# Fitting a helical minibinder to a PTS EIIB domain

Exposed leucine and methionine side chains give a binder something to bury, but on this target they lie among charged residues, polar side chains and backbone groups that already hydrogen-bond with water. The chemical problem was to cover the greasy parts without leaving their polar neighbors short of partners.

The target was a PTS EIIB type-4 domain-containing protein from Erysipelotrichaceae, possibly a single domain of it: MIVQLRIDERLIHGQITTAWSRFLDVSRIVVASDKLAKDPLTTQTLLMSAPAGKKVAVKTIPDAIKLLSDPRVDTVRVLIIVDNPKDAVALVKALPISEVNVANYVKKKSANKVNLTRGVNSDPEDLVYFKELAQIGGHVFSQLIPSNPSENFAEIVSKL

The starting design was a 79-residue minibinder: QSYEEENDAVKQYEREAAKLKTLKEFAEFAKKVLERVLKLIASGDYSPEQAKRMLRLYKESTEIMLKLVLERIKNGESQ

Folding the sequences together gives this model.
């Protein structure tokens, strides 16, 4: 069962990812990124930094959809992590995802960015995907760590 | 299939070891991995226990990779 799709531009984020994996009681983490499929050094270090006692996979977006479309996924609890809203939309369209956490997307290098909430900025291109995600993603929220208050991301986006 | 495996970091090292043909290539890859691990430890985003685990995984995976590379060099020389 896919428990949450998380947007986090750092993908696996030290103690934060560990805290979420325990809070959600997930046994599996799928990092979905076409970029990582082409970067063996980053993939290696990401896998070595993953939470202890969790099975972690790094997949392209198409391979993540193929993997997570298997009915056997219903027997385990899965956290999916992507680093951008476009890939999140692609996964929501292809998989039974009802919980979407827009957790961290600062995009420091963008000149045309607008702050949406703490730790989440968007340029005009990404905003198209954030708006679509708010419409199709079910419960779409923003929460960096489990102890923080959850913010209604769909409501935030609707006021733009 | 990949869901049933204990730790993808070991499987990733095995795949990368298949591409390394010399001790120089091994040393270059292992050095780059260590540099990235140390950067993560220095970031402050990881606990001391997570840092110890990353270094242990680096050591174990690098030993496995070295063994595989040495076996391929030995087998290539006996052909």

All structures and binding outcomes here were computed, and none was measured in an experiment.

In the starting model, binder helix 1 lay against target R28, V30, K55 and L67. Helices 2, 3 and 4 gathered around the target stretch from P40 to A52, and the loop between helices 3 and 4 reached target R10 and Q15. A script chose the mutations, making each variant from the best design so far, called the parent.

## Y3Q

Given Y3Q, the variant was expected to roughly equal the parent in binding the target. In helix 1, binder Y3 had rested against target R28, V30 and L67, with a backbone hydrogen bond to R28. Glutamine held no lasting contact, but binder E5 formed a salt bridge with target R28 and binder E6 met target K55. These neighbors may have made up for the missing ring. The parent was retained.

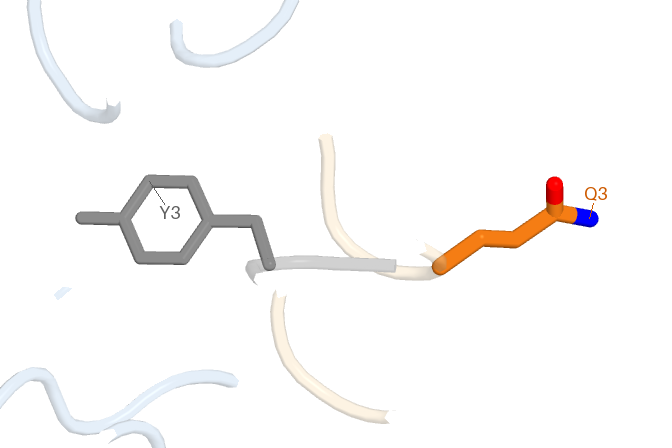
Y3Q, with the old binder laid onto the new pose, the old side chain gray and the new one orange; target residues, blue in close-ups, are too distant to be drawn here. Throughout, dashed lines are the polar contacts of just the one model drawn; the text follows the consensus of the predictions, so the two can differ.

## Q12L

With Q12L, the binder was predicted to bind about as tightly as the parent. Binder Q12, in helix 2, had touched target T43, Q44 and L47. Leucine kept T43 and Q44 and exchanged L47 for P40, while binder V33 picked up target L41. It looked like an even trade of surface, and the mutation was not kept.

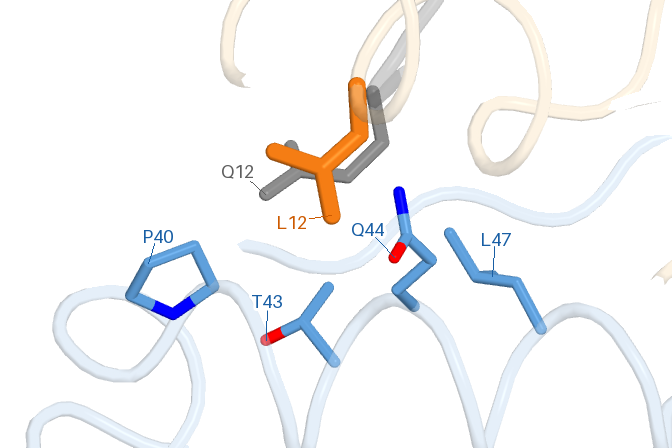
Q12L beside target P40, T43, Q44 and L47.

## V10P

Carrying V10P, the binder improved on the parent in predicted binding. Neither valine nor proline made steady contact with the target from this helix 2 position. Elsewhere, binder F29 gained target Q44, while a few contacts disappeared, including that of binder A9 with target L47.

The contacts did not explain the gain. Proline restricts the backbone and is often comfortable near the start of a helix, so it may have favored a useful local shape. V10P was carried forward.

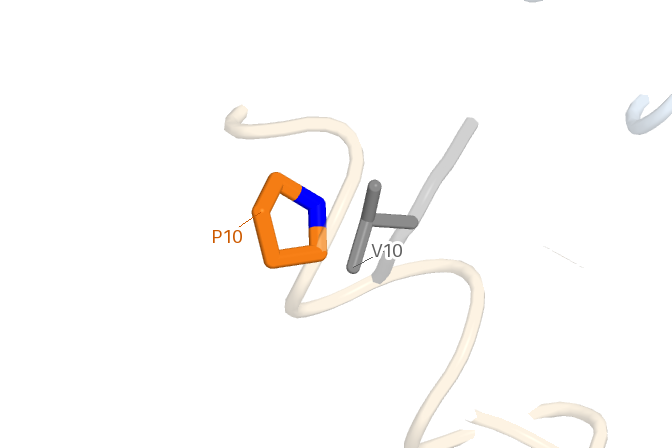
V10P, with no target residue near enough to be drawn.

## E16Y/K24E

Given E16Y/K24E, the variant was expected to fall short of its V10P parent in binding. In helix 2, binder E16 had touched target P40, and tyrosine extended this to target T43, which binder Q12 then lost. Binder position 24, in helix 3, had no steady target contact with either charge. This variant alone could not separate the two effects, and both mutations were dropped.

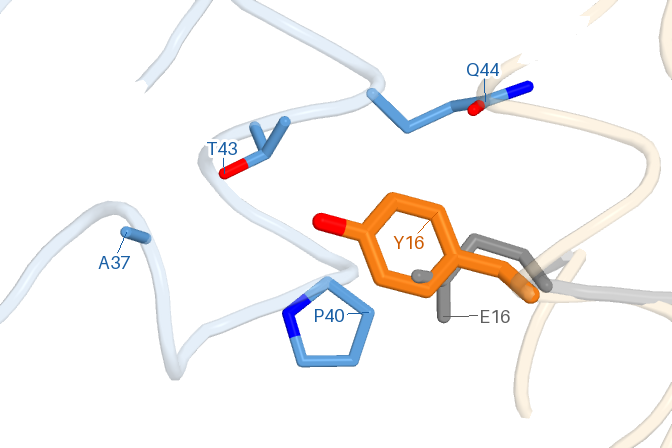
E16Y with target A37, P40, T43 and Q44.

## Y46L

With Y46L, the binder appeared in the model to bind less tightly. From the binder's loop, Y46 had lain against target G14 and S49 and hydrogen-bonded to the G14 backbone. Leucine only grazed target G14 and Q15. Binder Q50 took up a bond to that backbone, but this apparently could not replace tyrosine's combination of reach, flat surface and polar tip. Y46 stayed.

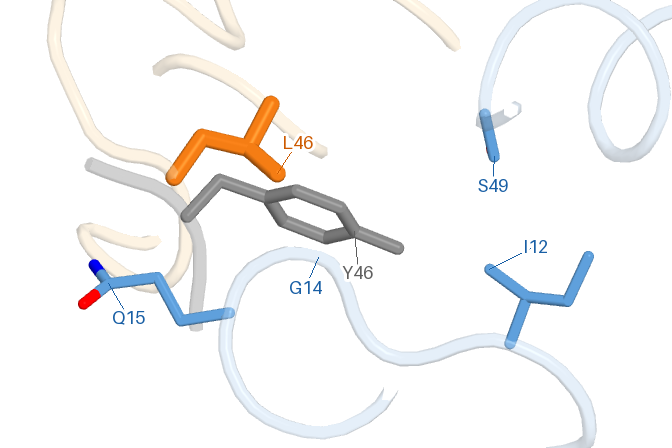
Y46L among target I12, G14, Q15 and S49.

## D45Q

Carrying D45Q, the binder was impaired in predicted binding relative to the parent. Binder D45 had tied the loop down through a salt bridge with target R10 and a backbone-to-backbone hydrogen bond with target Q15. Neutral glutamine lost both and leaned on target H13 instead. A new salt bridge from binder E4 to target K55 did not rescue the variant, which suggests that a negative charge mattered at this particular spot. D45 was retained.

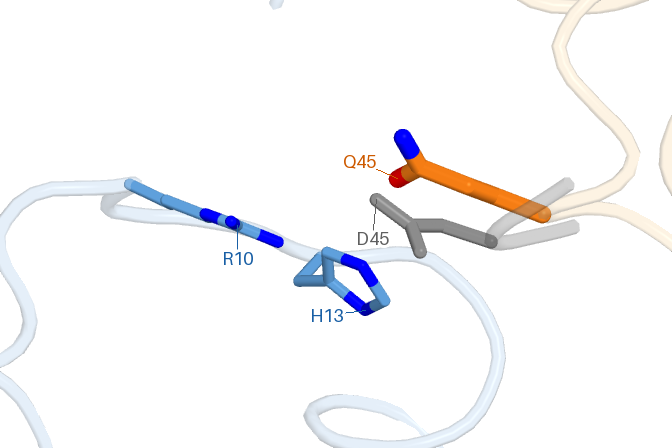
D45Q near target R10 and H13.

## R53K

Given R53K, the variant was expected to bind less well than the parent. Binder R53, in helix 4, had hydrogen-bonded to the backbone of target A50 and rested on target A52. Lysine preserved the charge and the bond but lost A52. Arginine's longer, broader side chain may therefore have been useful for the surface it covered. The mutation was discarded.

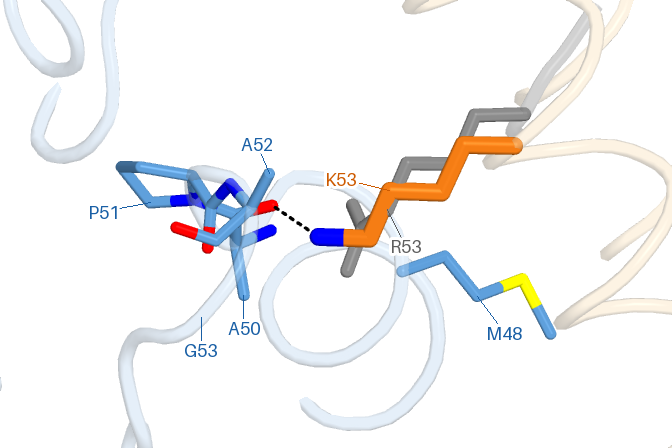
R53K alongside target M48, A50, P51, A52 and G53.

## Q12I

With Q12I, the binder was predicted to hold the target less tightly. In this parent, binder Q12 touched target T43 and L47, whereas isoleucine reached only L47. Leucine had been tolerated here, albeit before V10P, so hydrophobicity alone was an unlikely cause. Isoleucine branches next to the backbone, which may have suited the helix or the available space less well. The parent stood.

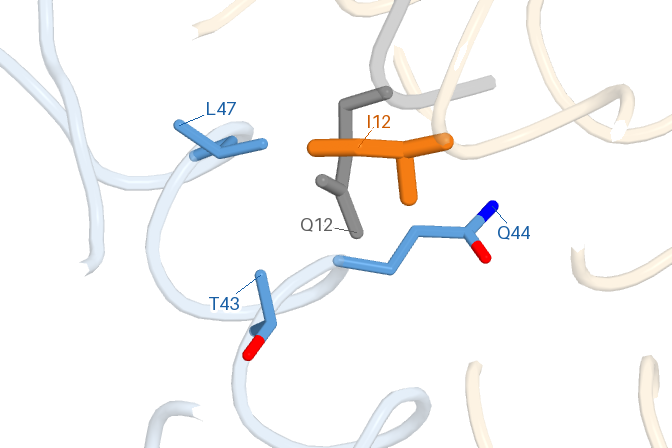
Q12I with target T43, Q44 and L47.

## Y58P

Carrying Y58P, the binder was severely impaired in computed binding. Binder Y58 had leaned on target M48 from helix 4, and proline made no steady contact. The whole pose shifted, with binder E16 and F29 both losing target P40. Proline lacks the amide hydrogen needed within a helix, so distortion of helix 4 probably added to the loss of the ring. The variant was set aside.

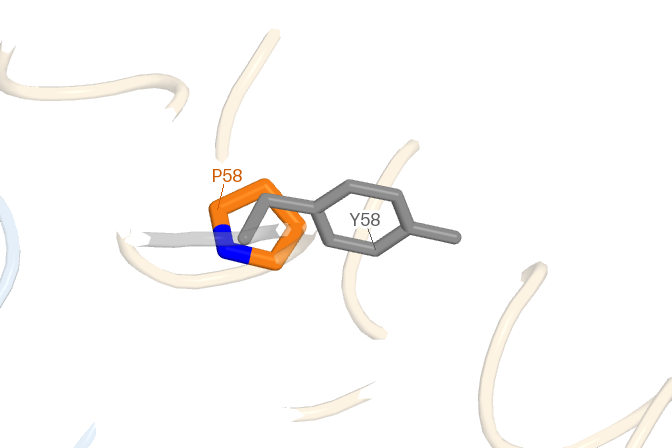
Y58P, with the old binder laid onto the new pose and no target residue close enough to be drawn.

## L40T/M54I

Given L40T/M54I, the variant was expected to fall far short of the parent in binding. Binder position 40, in helix 3, only brushed target T45 and S49 before and after. In helix 4, binder M54 had touched target S49, and isoleucine added target M48.

These contacts did not account for so large a drop. Both new residues are beta-branched and may have disturbed the binder's helices, though neither could be blamed individually. Neither was kept.

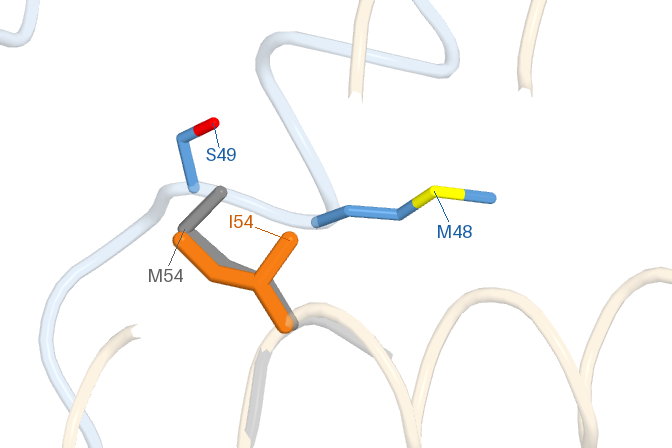
M54I against target M48 and S49.

## R36T

With R36T, the modelled binder appeared to bind less tightly. From helix 3, binder R36 had stretched along target L41 and T45 and hydrogen-bonded to target T42. Threonine kept only T45, probably because it was too short to span the rest. A hydrogen bond appeared between binder S61 and target Q44, while binder M54 lost target S49. R36 remained.

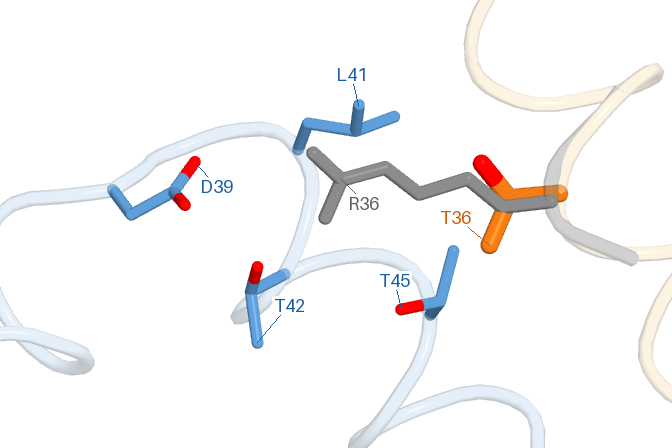
R36T with target D39, L41, T42 and T45.

## V37I/R53E

Carrying V37I/R53E, the binder was essentially unchanged in predicted binding. In helix 3, isoleucine firmed up the marginal contact of binder V37 with target M48. Glutamate at binder position 53 lost the bond to the target A50 backbone but, unlike lysine, stayed against target A52. That surface may have mattered more than the charge, or a gain from V37I may have masked a loss. The pair was not adopted.

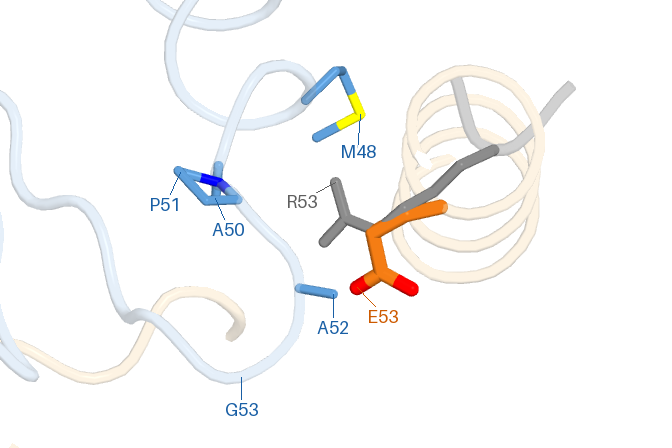
R53E alongside target M48, A50, P51, A52 and G53.

## E16Y

Given E16Y alone, the variant was expected to trail the parent in binding. As before, tyrosine kept glutamate's contact with target P40 and added target T43, which binder Q12 lost. The earlier decline thus did not require K24E. The ring may simply have displaced a neighbor while removing a helpful charge, and E16 was retained.

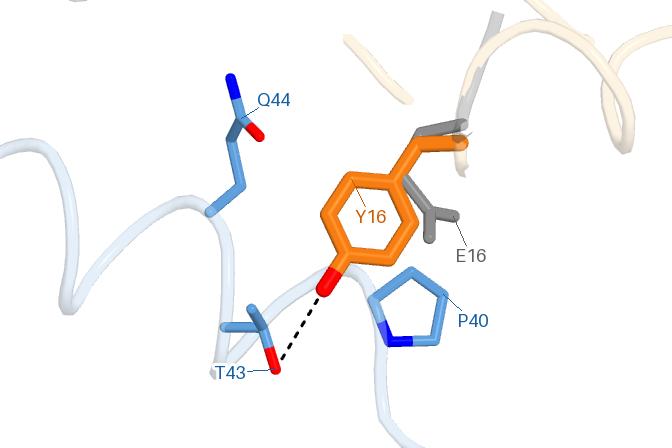
E16Y beside target P40, T43 and Q44.

## Y3D/N7Q

With Y3D/N7Q, the binder was computed to bind less tightly. Binder Y3 had contacted target R28, L67, V73 and V76. Aspartate gave these up and brought its negative charge close to target D70. Also in helix 1, binder N7 had only skimmed target V56, whereas glutamine hydrogen-bonded to target R28 and touched target K55. Since Y3Q had been tolerated, charge repulsion was a plausible cause, although neither mutation was tested alone. Both were dropped.

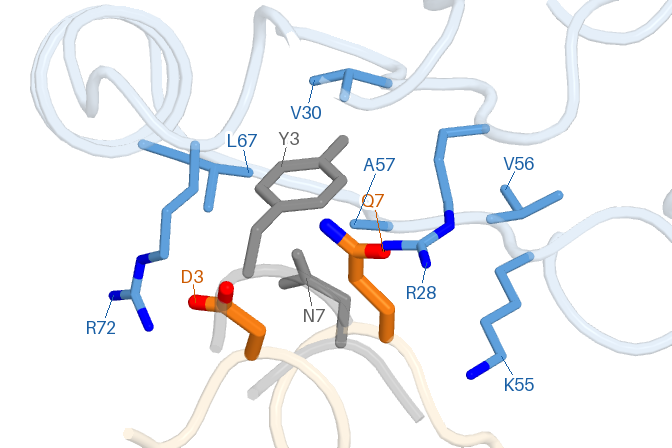
Y3D/N7Q with target R28, V30, K55, V56, A57, L67 and R72.

## Y46S/S47R

Carrying Y46S/S47R, the binder fared far worse than the parent in predicted binding. In the parent's loop, Y46 had engaged target G14 and S49, and binder S47 had lightly touched target Q15. The variant could not be placed reliably on the target, leaving no new contacts to interpret. Losing the tyrosine was a reasonable suspect after Y46L, but the bulky arginine may have contributed. The loop stayed as it was.

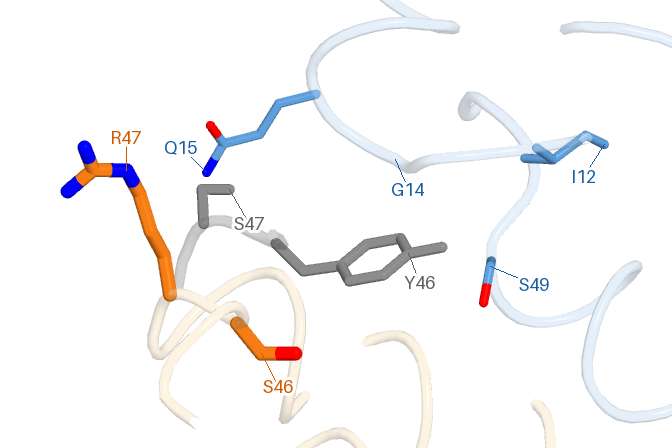
Y46S/S47R with target I12, G14, Q15 and S49.

## N7W

Given N7W, the variant was expected to surpass the parent in binding. Where binder N7 had scarcely reached target V56, tryptophan settled among target V30, A57, L67, L68 and V78, along with R28 and K55. Binder Y3 also gained a hydrogen bond to the backbone of target L67.

The large indole ring likely buried this hydrophobic patch between strands and helix, helped by the aliphatic stems of the arginine and lysine. That apparently outweighed contacts lost elsewhere with target T43, T45 and S49. N7W joined V10P in the parent.

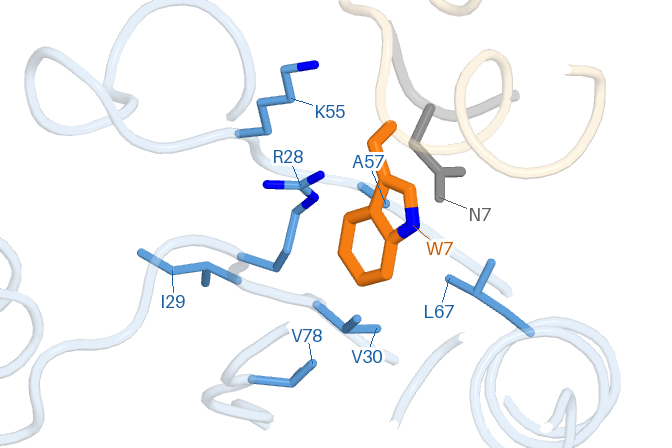
N7W among target R28, I29, V30, K55, A57, L67 and V78.

## Y13N/L57K

With Y13N/L57K, the binder was predicted to bind more tightly than its N7W/V10P parent. In helix 2, binder Y13 had lain against target Q44 and L47. Asparagine instead sat by target P40 and T43, hydrogen-bonding to the P40 backbone and to Q44. In helix 4, lysine preserved the contact of binder L57 with target M48 and added a hydrogen bond to the backbone of target L47.

Nearby, the backbones of binder W7 and A9 paired with that of target V56, while binder Q12 lost its bonds to that strand. Better matching of polar groups may explain the gain, but neither mutation could be credited alone. Both were carried forward.

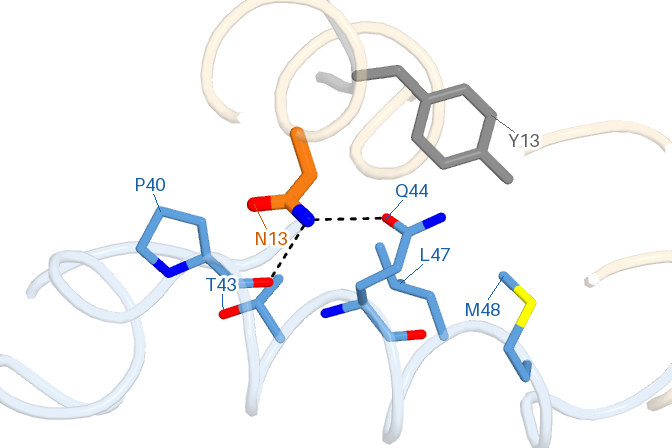
Y13N with target P40, T43, Q44, L47 and M48.

## Y3F/S47T

Carrying Y3F/S47T, the binder was greatly impaired in modelled binding. Phenylalanine kept the contacts of binder Y3 with target L67, D70 and R72 and added V73, but lost the hydrogen bond to the L67 backbone. In the loop, binder T47 pressed more closely on target Q15 than serine had.

Binder W7 also lost target L68 and its backbone bond to target V56. Removing the hydroxyl may have unsettled helix 1 in this parent, but Y3Q had been tolerated in the starting design, and S47T could also have been responsible. Neither mutation was kept.

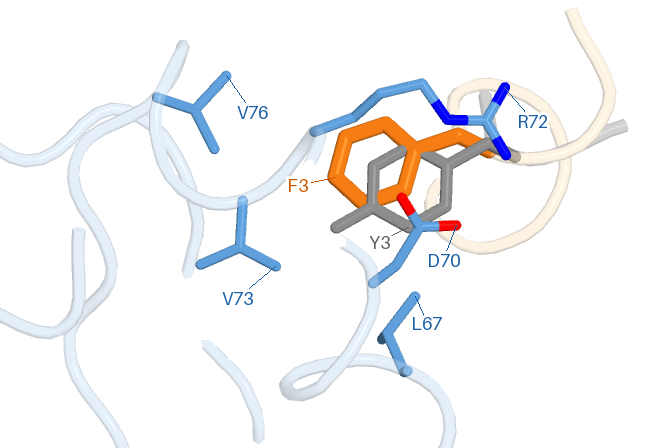
Y3F beside target L67, D70, R72, V73 and V76.

## N7W/V10P/Y13N/L57K and what this target wants

The best design overall carried N7W/V10P/Y13N/L57K and was predicted to bind far better than the start.

Its sequence was: QSYEEEWDAPKQNEREAAKLKTLKEFAEFAKKVLERVLKLIASGDYSPEQAKRMLRKYKESTEIMLKLVLERIKNGESQ

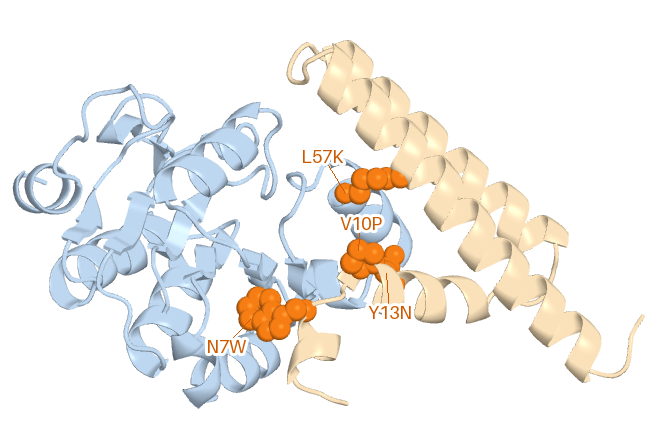
The whole final complex, with the target pale blue, the binder pale orange and side chains that differ from the start shown as orange spheres.

The predictions favored a large aromatic residue at binder position 7, covering the patch around target V30, A57 and L67, with proline at binder position 10. Along the target helix from P40 to S49, they favored side chains that combine surface contact with hydrogen bonding: binder R36, and N13 and K57 as a pair. In the binder's loop, they favored acidic D45 opposite target R10 and the ring and hydroxyl of Y46 at target G14. Binder R53 was preferred to lysine beside target A52, and binder Y3 looked worth keeping once W7 was present.

The same predictions argued against shrinking binder R36 or Y46, neutralizing D45, placing tyrosine at binder position 16 or putting proline inside helix 4. More tentatively, they discouraged an acid next to target D70 and beta-branched residues at binder position 12 or at 40 and 54 together.